# Designing a minibinder against a DUF1491 domain-containing protein

We begin with a 73-residue minibinder that lays two helices against its target, a DUF1491 domain-containing protein from Alphaproteobacteria. Every structure and binding outcome here is computed by a prediction model, and none is measured.

Target: MLVAGDRLPTHIWIDAHLKRCSVEGIPAVIINSGEKMGGTVLLKIYQVGVGCRLMSQMRDLDGNLSWYPAHREEVIDEYNADEYIKKSIDRDPDLWVMEIESRDGTVPVDGL

Starting binder: SPLRELLNGLHLLLLHFINDLYRSTKYYGKVIRESSDGEEREELIERFIEKLESIIEDFIEDFIEIVEDFLAN

Co-folded model of the target and the binder:
């Protein structure tokens, strides 16, 4: 049964993490609102003076949901990150995309 | 080891490819099934085919890069 890996509706997860970022003074925004119950998440982690990391929520072959680098290069410039995001949304408009501005590269996201 | 790096790169590439195909097919399958206008449906099918082509092109390009990296070591 495919229930065990998806404990929260995606929109609830997004709202909880936006609130956590807000409480901690970490700027975060929704770039694309996806499918509320089961849309997956793409994170844009922007670090001023360094660049962007893209982390994609994907299922492995066993069906387990985990975070994977979306790009072979760990850090890319913002233009290329935004182009990847635009392409990803075009391929799946149900995808959630959230941007988090991190001073030190860390983010208050479970599993990261 | 270069061989381990090759296998890890290919594994991640395959996960991305399968997820791209799954997510795009799921979304476009939904909106095509929901379409009641034949002209709109045909436009959605064309758009879906364009996304599939783009996904396949990216896969081929990334596969070649991974193999080239392996051969350079």
């Amino acid at each position: 049964m495919l229930v065990a890996g998806d404990r929260l509706p995606t929109h609830i997860w997004i709202d909880a993490h936006l609130k956590r970022c807000s409480v901690e003074g970490i700027p975060a925004v929704i770039i694309n609102s996806g499918e509320k119950m089961g849309g997956t998440v793409l994170l844009k982690i922007y670090q001023v003076g360094v660049g962007c990391r893209l982390m994609s929520q994907m299922r492995d072959l066993d069906g387990n949901l985990s975070w994977y680098p979306a790009h072979r290069e760990e850090v890319i410039d913002e233009y290329n990150a935004d182009e990847y995001i635009k392409k990803s949304i075009d391929r799946d408009p149900d995808l959630w995309v959230m941007e988090i501005e991190s001073r030190d590269g860390t983010v208050p996201v479970d599993g990261l | 080891s270069p061989l381990r790096e090759l296998l890890n790169g290919l594994h991640l590439l395959l996960l991305h490819f399968i997820n791209d195909l799954y997510r795009s097919t799921k979304y476009y399958g939904k909106v095509i099934r929901e379409s009641s206008d034949g002209e709109e449906r045909e436009e959605l099918i064309e758009r879906f085919i364009e996304k599939l082509e783009s996904i396949i092109e990216d896969f081929i390009e990334d596969f070649i890069e991974i193999v080239e990296d392996f051969l350079a070591n």

The binder's first helix runs from the target's strand residues Met58 and Tyr68 to a loop holding Pro93 and Asp94. Its second helix faces the target's Arg72, Lys87, Asp90 and Arg91. Each step alters the reference, meaning the best design so far. Substitutions always belong to the binder.

## 1. Tyr27His

Our first flag, on Tyr27His, is a large predicted loss of affinity. Tyrosine in the first helix rests against the target's Pro93 and Asp94, whereas histidine finds no lasting partner. The binder's Ser24, Lys30 and Lys51 also lose contacts. A smaller, more polar ring probably covers proline less well.

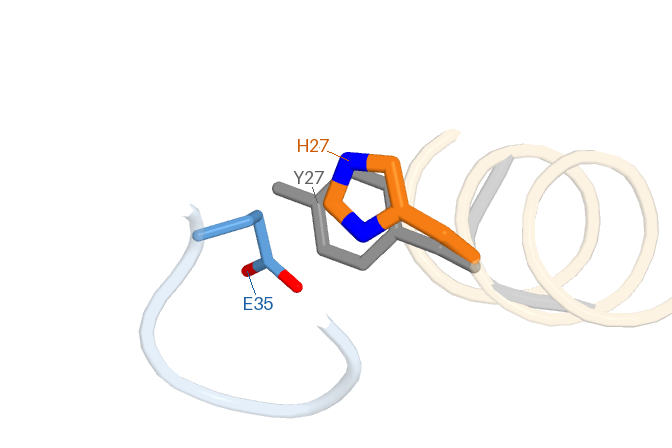
Tyr27His near the target's Glu35, with the old binder overlaid on the new pose: old side chain gray, new one orange, target residues blue. The close-ups each come from a single predicted structure, whose polar contacts are dashed; some don't hold up in repeat predictions, and the text doesn't count them.

## 2. Glu65Asp

The modeled complex suggests that Glu65Asp leaves binding about unchanged. Glutamate in the second helix forms a salt bridge with the target's Arg72, which the shorter aspartate only grazes. That bridge appears dispensable, and we keep the reference.

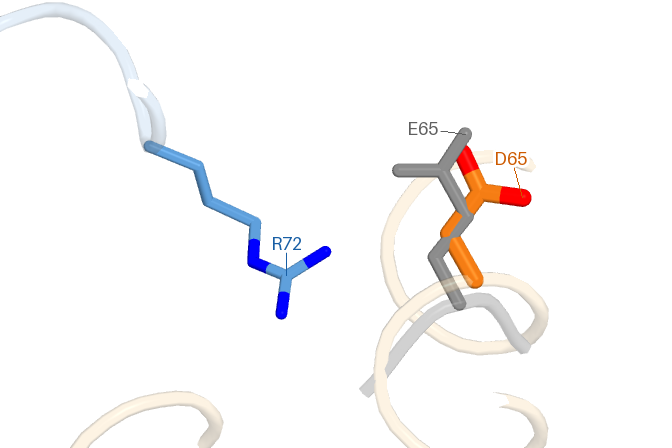
Glu65Asp beside the target's Arg72.

## 3. Ile55Glu

With Ile55Glu, predicted affinity falls sharply. Isoleucine in the second helix leans on the target's Arg91, but glutamate makes no stable contact, and the pose shifts. The binder's Asp20 loses its salt bridge to Arg91 while Glu61 gains one. Arginine has a long hydrocarbon stem, which seems to need nonpolar support here.

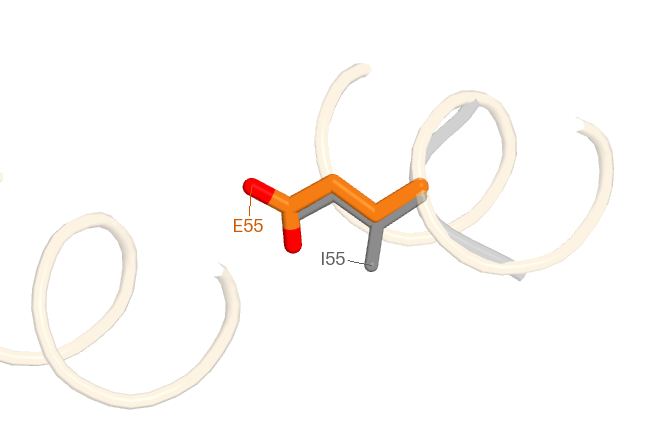
Ile55Glu, with the old binder overlaid on the new pose and no target residue near enough to draw.

## 4. Ser24Gln and Tyr27Leu

So, the Ser24Gln and Tyr27Leu variant versus the reference: it is predicted to bind far more weakly. In the reference, Ser24 hydrogen-bonds to the backbone of the target's Arg91, and Tyr27 covers Pro93. The variant cannot be placed reliably. Crowding by glutamine or loss of the ring could be responsible.

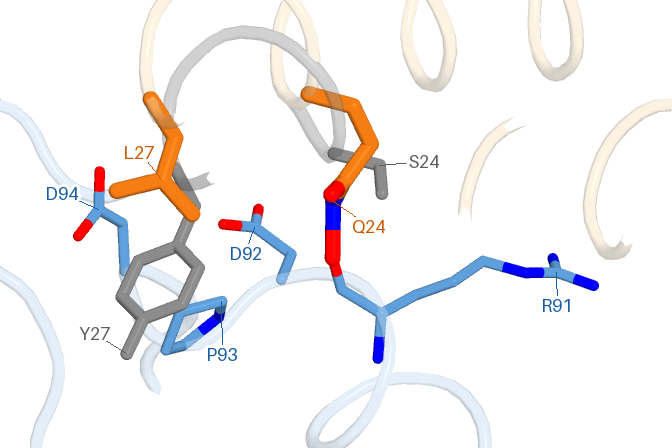
Tyr27Leu and Ser24Gln beside the target's Arg91, Asp92, Pro93 and Asp94.

## 5. Gly9Asp and Leu13Asn

Here's the deal with Gly9Asp and Leu13Asn: the variant is predicted to bind better, and it becomes the reference. Neither first-helix position held a contact before. Asp9 now forms a salt bridge with the target's Arg72, while Asn13 still has no steady partner. The bridge is a tempting explanation, but with both substitutions arriving together, we cannot assign credit.

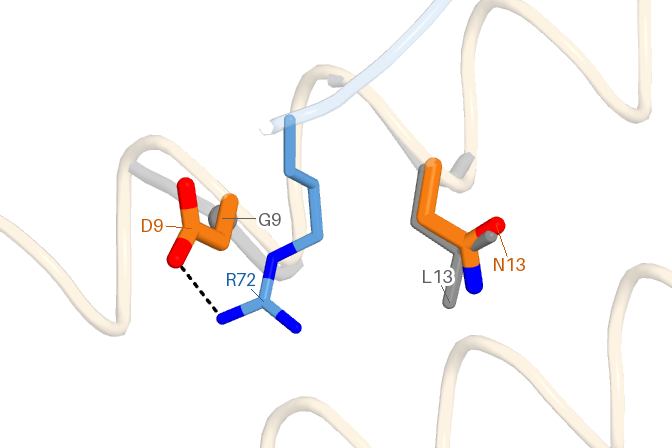
Gly9Asp and Leu13Asn, with the target's Arg72.

## 6. Leu12Phe and Arg23Thr

With Leu12Phe and Arg23Thr, predicted binding weakens greatly. In the reference's first helix, Leu12 sits against the target's Tyr68, and Arg23 hydrogen-bonds to Thr40 and touches Asp92. The variant has no dependable pose. Phenylalanine may be too bulky, or threonine too short.

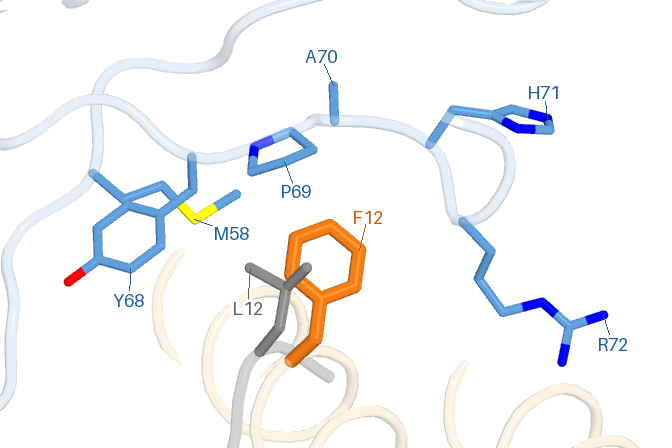
Leu12Phe near the target's Met58, Tyr68 and Arg72.

## 7. Leu15Val and Tyr27Phe

The flag on Leu15Val with Tyr27Phe is a large predicted drop in affinity. The reference's Leu15, in the first helix, nestles against the target's Asp60, Leu61 and Tyr68, while Tyr27 lies over Pro93 and Asp94. These substitutions are chemically modest, yet the model cannot settle on a placement, leaving no contacts to explain the loss.

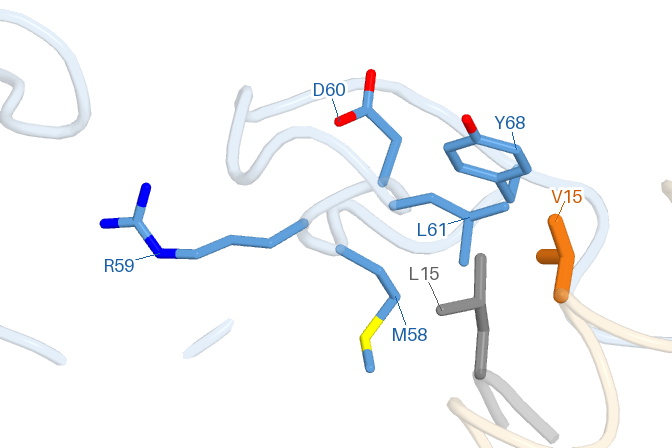
Leu15Val near the target's Asp60, Leu61 and Tyr68.

## 8. Lys51Ile

The modeled complex suggests that Lys51Ile tightens binding, so we carry it forward. In the reference, this second-helix lysine touches the target's Asp90 and forms a salt bridge with it. Isoleucine instead rests against Arg91, joining the binder's Ile55. Nonpolar support for that arginine seems worth more than the lost charge pair.

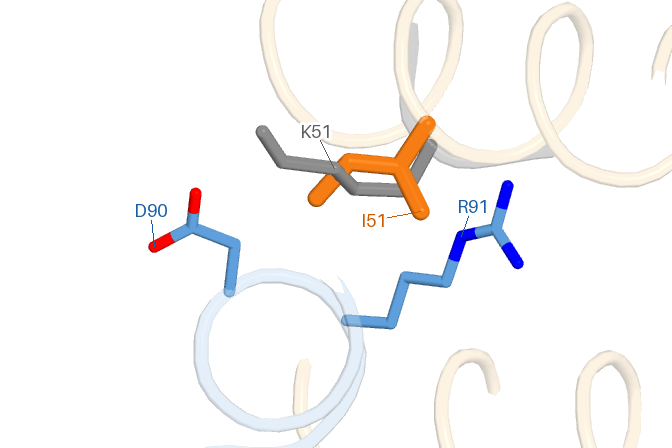
Lys51Ile beside the target's Asp90 and Arg91.

## 9. Tyr27Asn and Glu65Ser

With Tyr27Asn and Glu65Ser, predicted affinity falls steeply. Asparagine still touches the target's Pro93 but lets go of Asp94, as does the binder's Lys30. Serine replaces the salt bridge to the target's Arg72 with a hydrogen bond. Steps 1 and 2 make position 27 the likelier cause, though this pair cannot establish it.

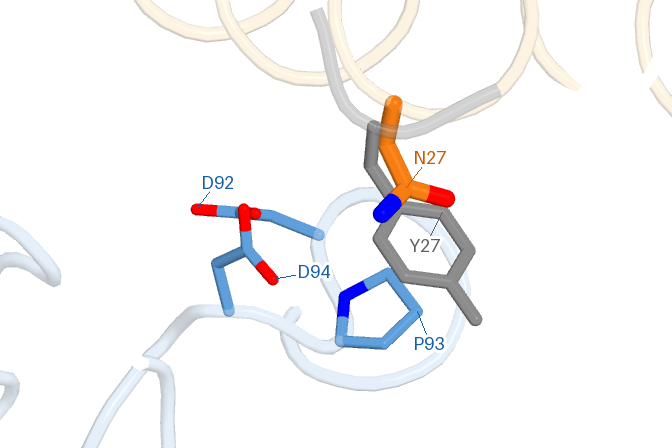
Tyr27Asn beside the target's Asp92, Pro93 and Asp94.

## 10. Asp9Gly and Lys30Arg

So, Asp9Gly with Lys30Arg versus the reference: they are predicted to bind about equally, and the reference stays. Glycine gives up the salt bridge to the target's Arg72, while arginine in the first helix preserves the one to Asp94. Unless the substitutions offset each other, Asp9's bridge matters less than step 5 might suggest.

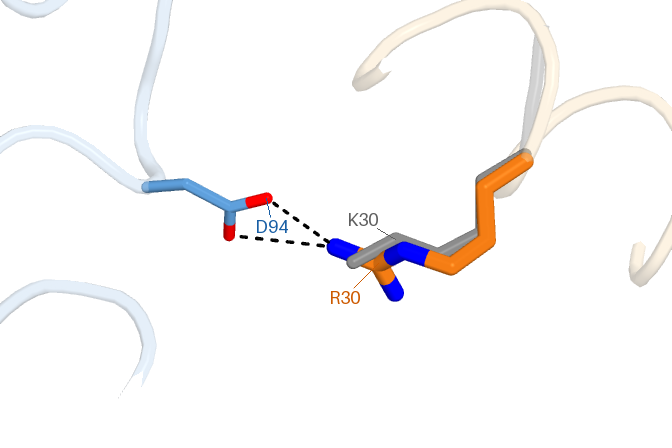
Lys30Arg beside the target's Asp94.

## 11. Glu65Ala

The story with Glu65Ala is that predicted binding is about the same. Alanine abandons the salt bridge and merely brushes the target's Arg72. Perhaps the binder's Asp9 and Asp69 already supply enough negative charge there.

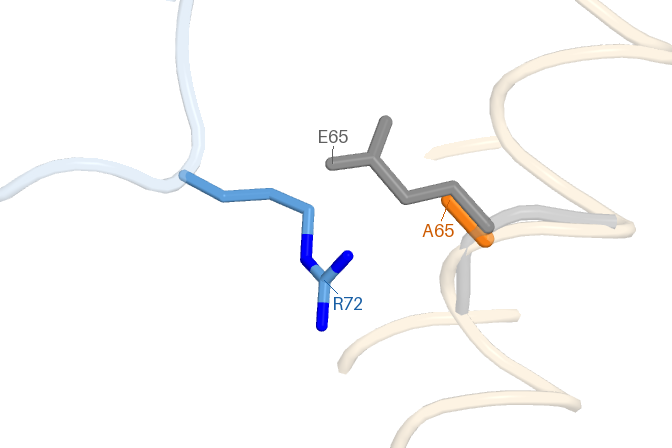
Glu65Ala beside the target's Arg72.

## 12. His16Ile and Ile18Val

With His16Ile and Ile18Val, both in the first helix, predicted binding holds steady. Ile16 retains histidine's packing against the target's Met58 and Ala70, but cannot hydrogen-bond to the Pro69 backbone. Val18 loses a glancing contact with Leu61. Neither loss appears costly in this combination.

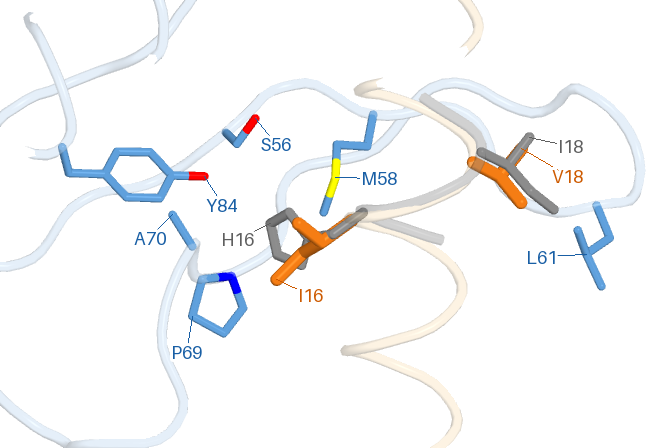
His16Ile and Ile18Val near the target's Met58, Leu61, Pro69 and Ala70.

## 13. Leu15Val and His16Asn

For Leu15Val with His16Asn, the flag is little predicted change in affinity. Val15 keeps only its contact with the target's Tyr68, and Asn16 only the hydrogen bond to Pro69's backbone. The binder's Ile18 now reaches Met58, and Asn19 switches from the Arg59 backbone to Ser56, which may compensate. Valine at 15 can thus be tolerated, despite step 7.

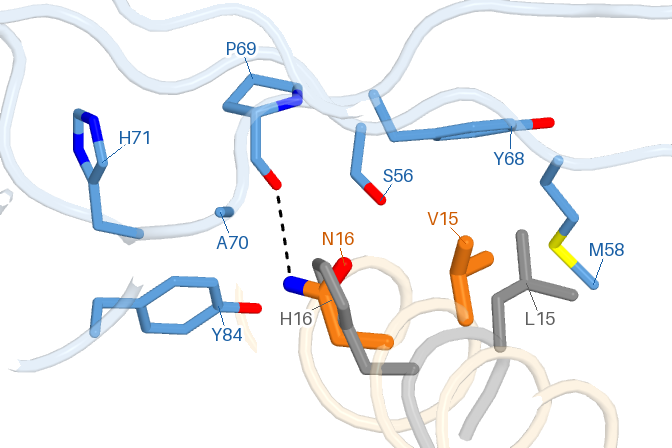
His16Asn and Leu15Val near the target's Met58, Tyr68, Pro69 and Ala70.

## 14. Asp9Glu

The modeled complex suggests that Asp9Glu makes little difference to binding. Both acids form a salt bridge with the target's Arg72, whose flexible side chain presumably accommodates the extra length.

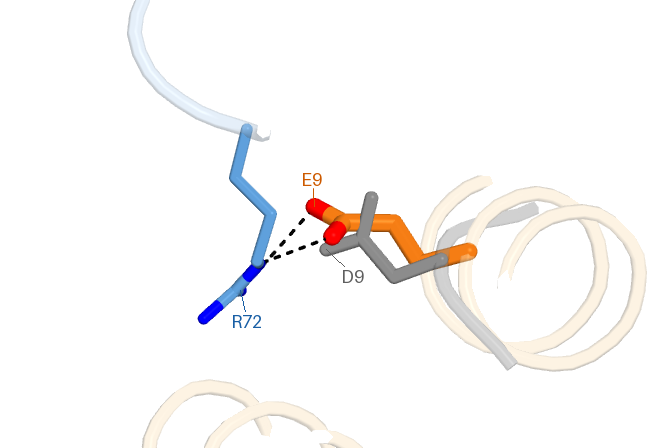
Asp9Glu beside the target's Arg72.

## 15. Asp69Thr

With Asp69Thr, predicted affinity stays about where it was. Aspartate, late in the second helix, forms a salt bridge with the target's Arg72, which threonine scarcely reaches. Again, an individual charge pair here looks expendable.

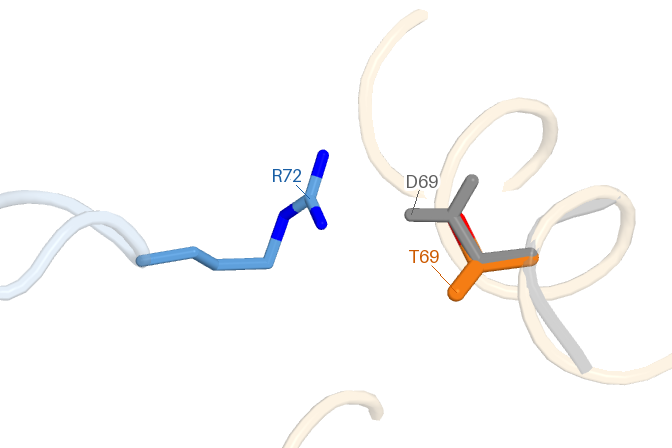
Asp69Thr beside the target's Arg72.

## 16. Tyr27Phe

So, Tyr27Phe alone versus the reference: predicted binding is much the same. Phenylalanine preserves the packing against the target's Pro93 and Asp94, suggesting that the ring matters more than the hydroxyl. Each substitution from step 7 has now been tolerated elsewhere, so that loss may reflect their combination or the earlier reference, which still had Lys51.

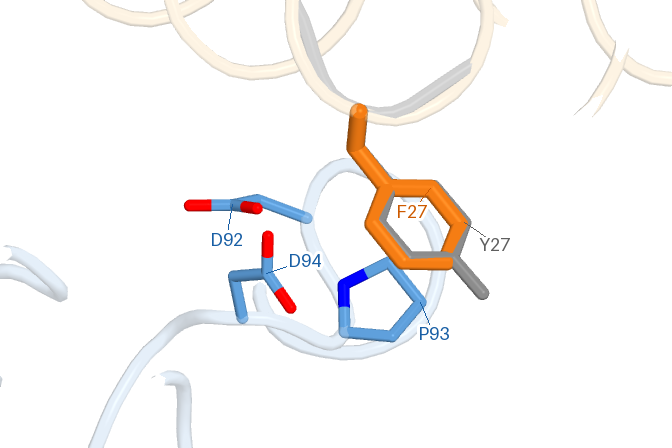
Tyr27Phe beside the target's Asp92, Pro93 and Asp94.

## 17. Asn19His

As for Asn19His, the variant is predicted to bind about as well as the reference. Histidine in the first helix keeps the contact with the target's Met58 but drops the hydrogen bond to Arg59's backbone. The binder's Arg23 gains a salt bridge with Asp92, possibly balancing that loss.

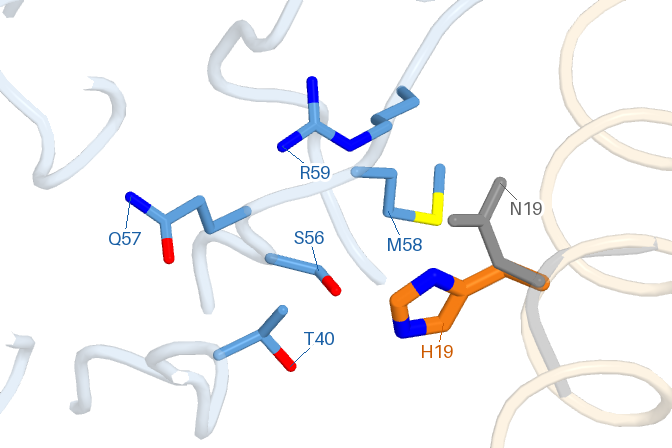
Asn19His near the target's Ser56, Met58 and Arg59.

## What this target wants

The best design comes from step 8 and carries Gly9Asp, Leu13Asn and Lys51Ile. Its modeled interface is confident, and it is predicted to bind far better than the start.

Final binder: SPLRELLNDLHLNLLHFINDLYRSTKYYGKVIRESSDGEEREELIERFIEILESIIEDFIEDFIEIVEDFLAN

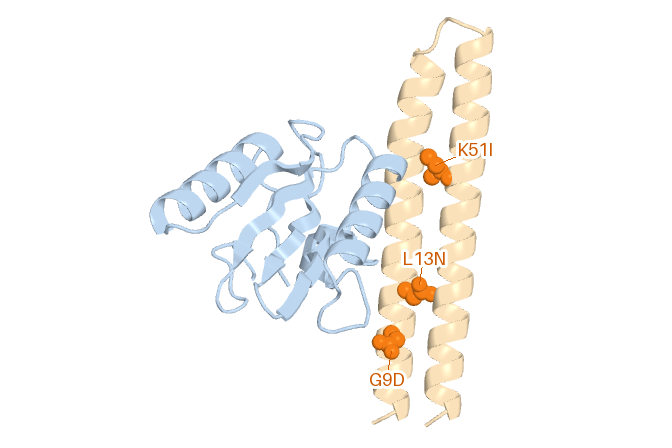
The whole final complex, with the target pale blue, the binder pale orange and the side chains that differ from the start as orange spheres.

The predictions favor a close fit along the target's Arg91 to Asp94. They favor nonpolar side chains against Arg91, specifically isoleucine at binder positions 51 and 55, and tyrosine or phenylalanine at 27 over Pro93. The binder's Asp20 and Asp58 add salt bridges to Arg91, though neither was varied, and either lysine or arginine at 30 pairs with Asp94.

The predictions are more permissive around the target's Met58, where binder positions 16 and 19 accept alternatives. Around Arg72, the acids at 9, 65 and 69 each appear replaceable, although they were never removed together.

The clearest things to avoid are glutamate at 55 and histidine at 27. Leucine or asparagine at 27 and changes to Leu12, Arg23 or Ser24 deserve caution, having appeared only in pairs with large predicted losses, as does combining Val15 with Phe27.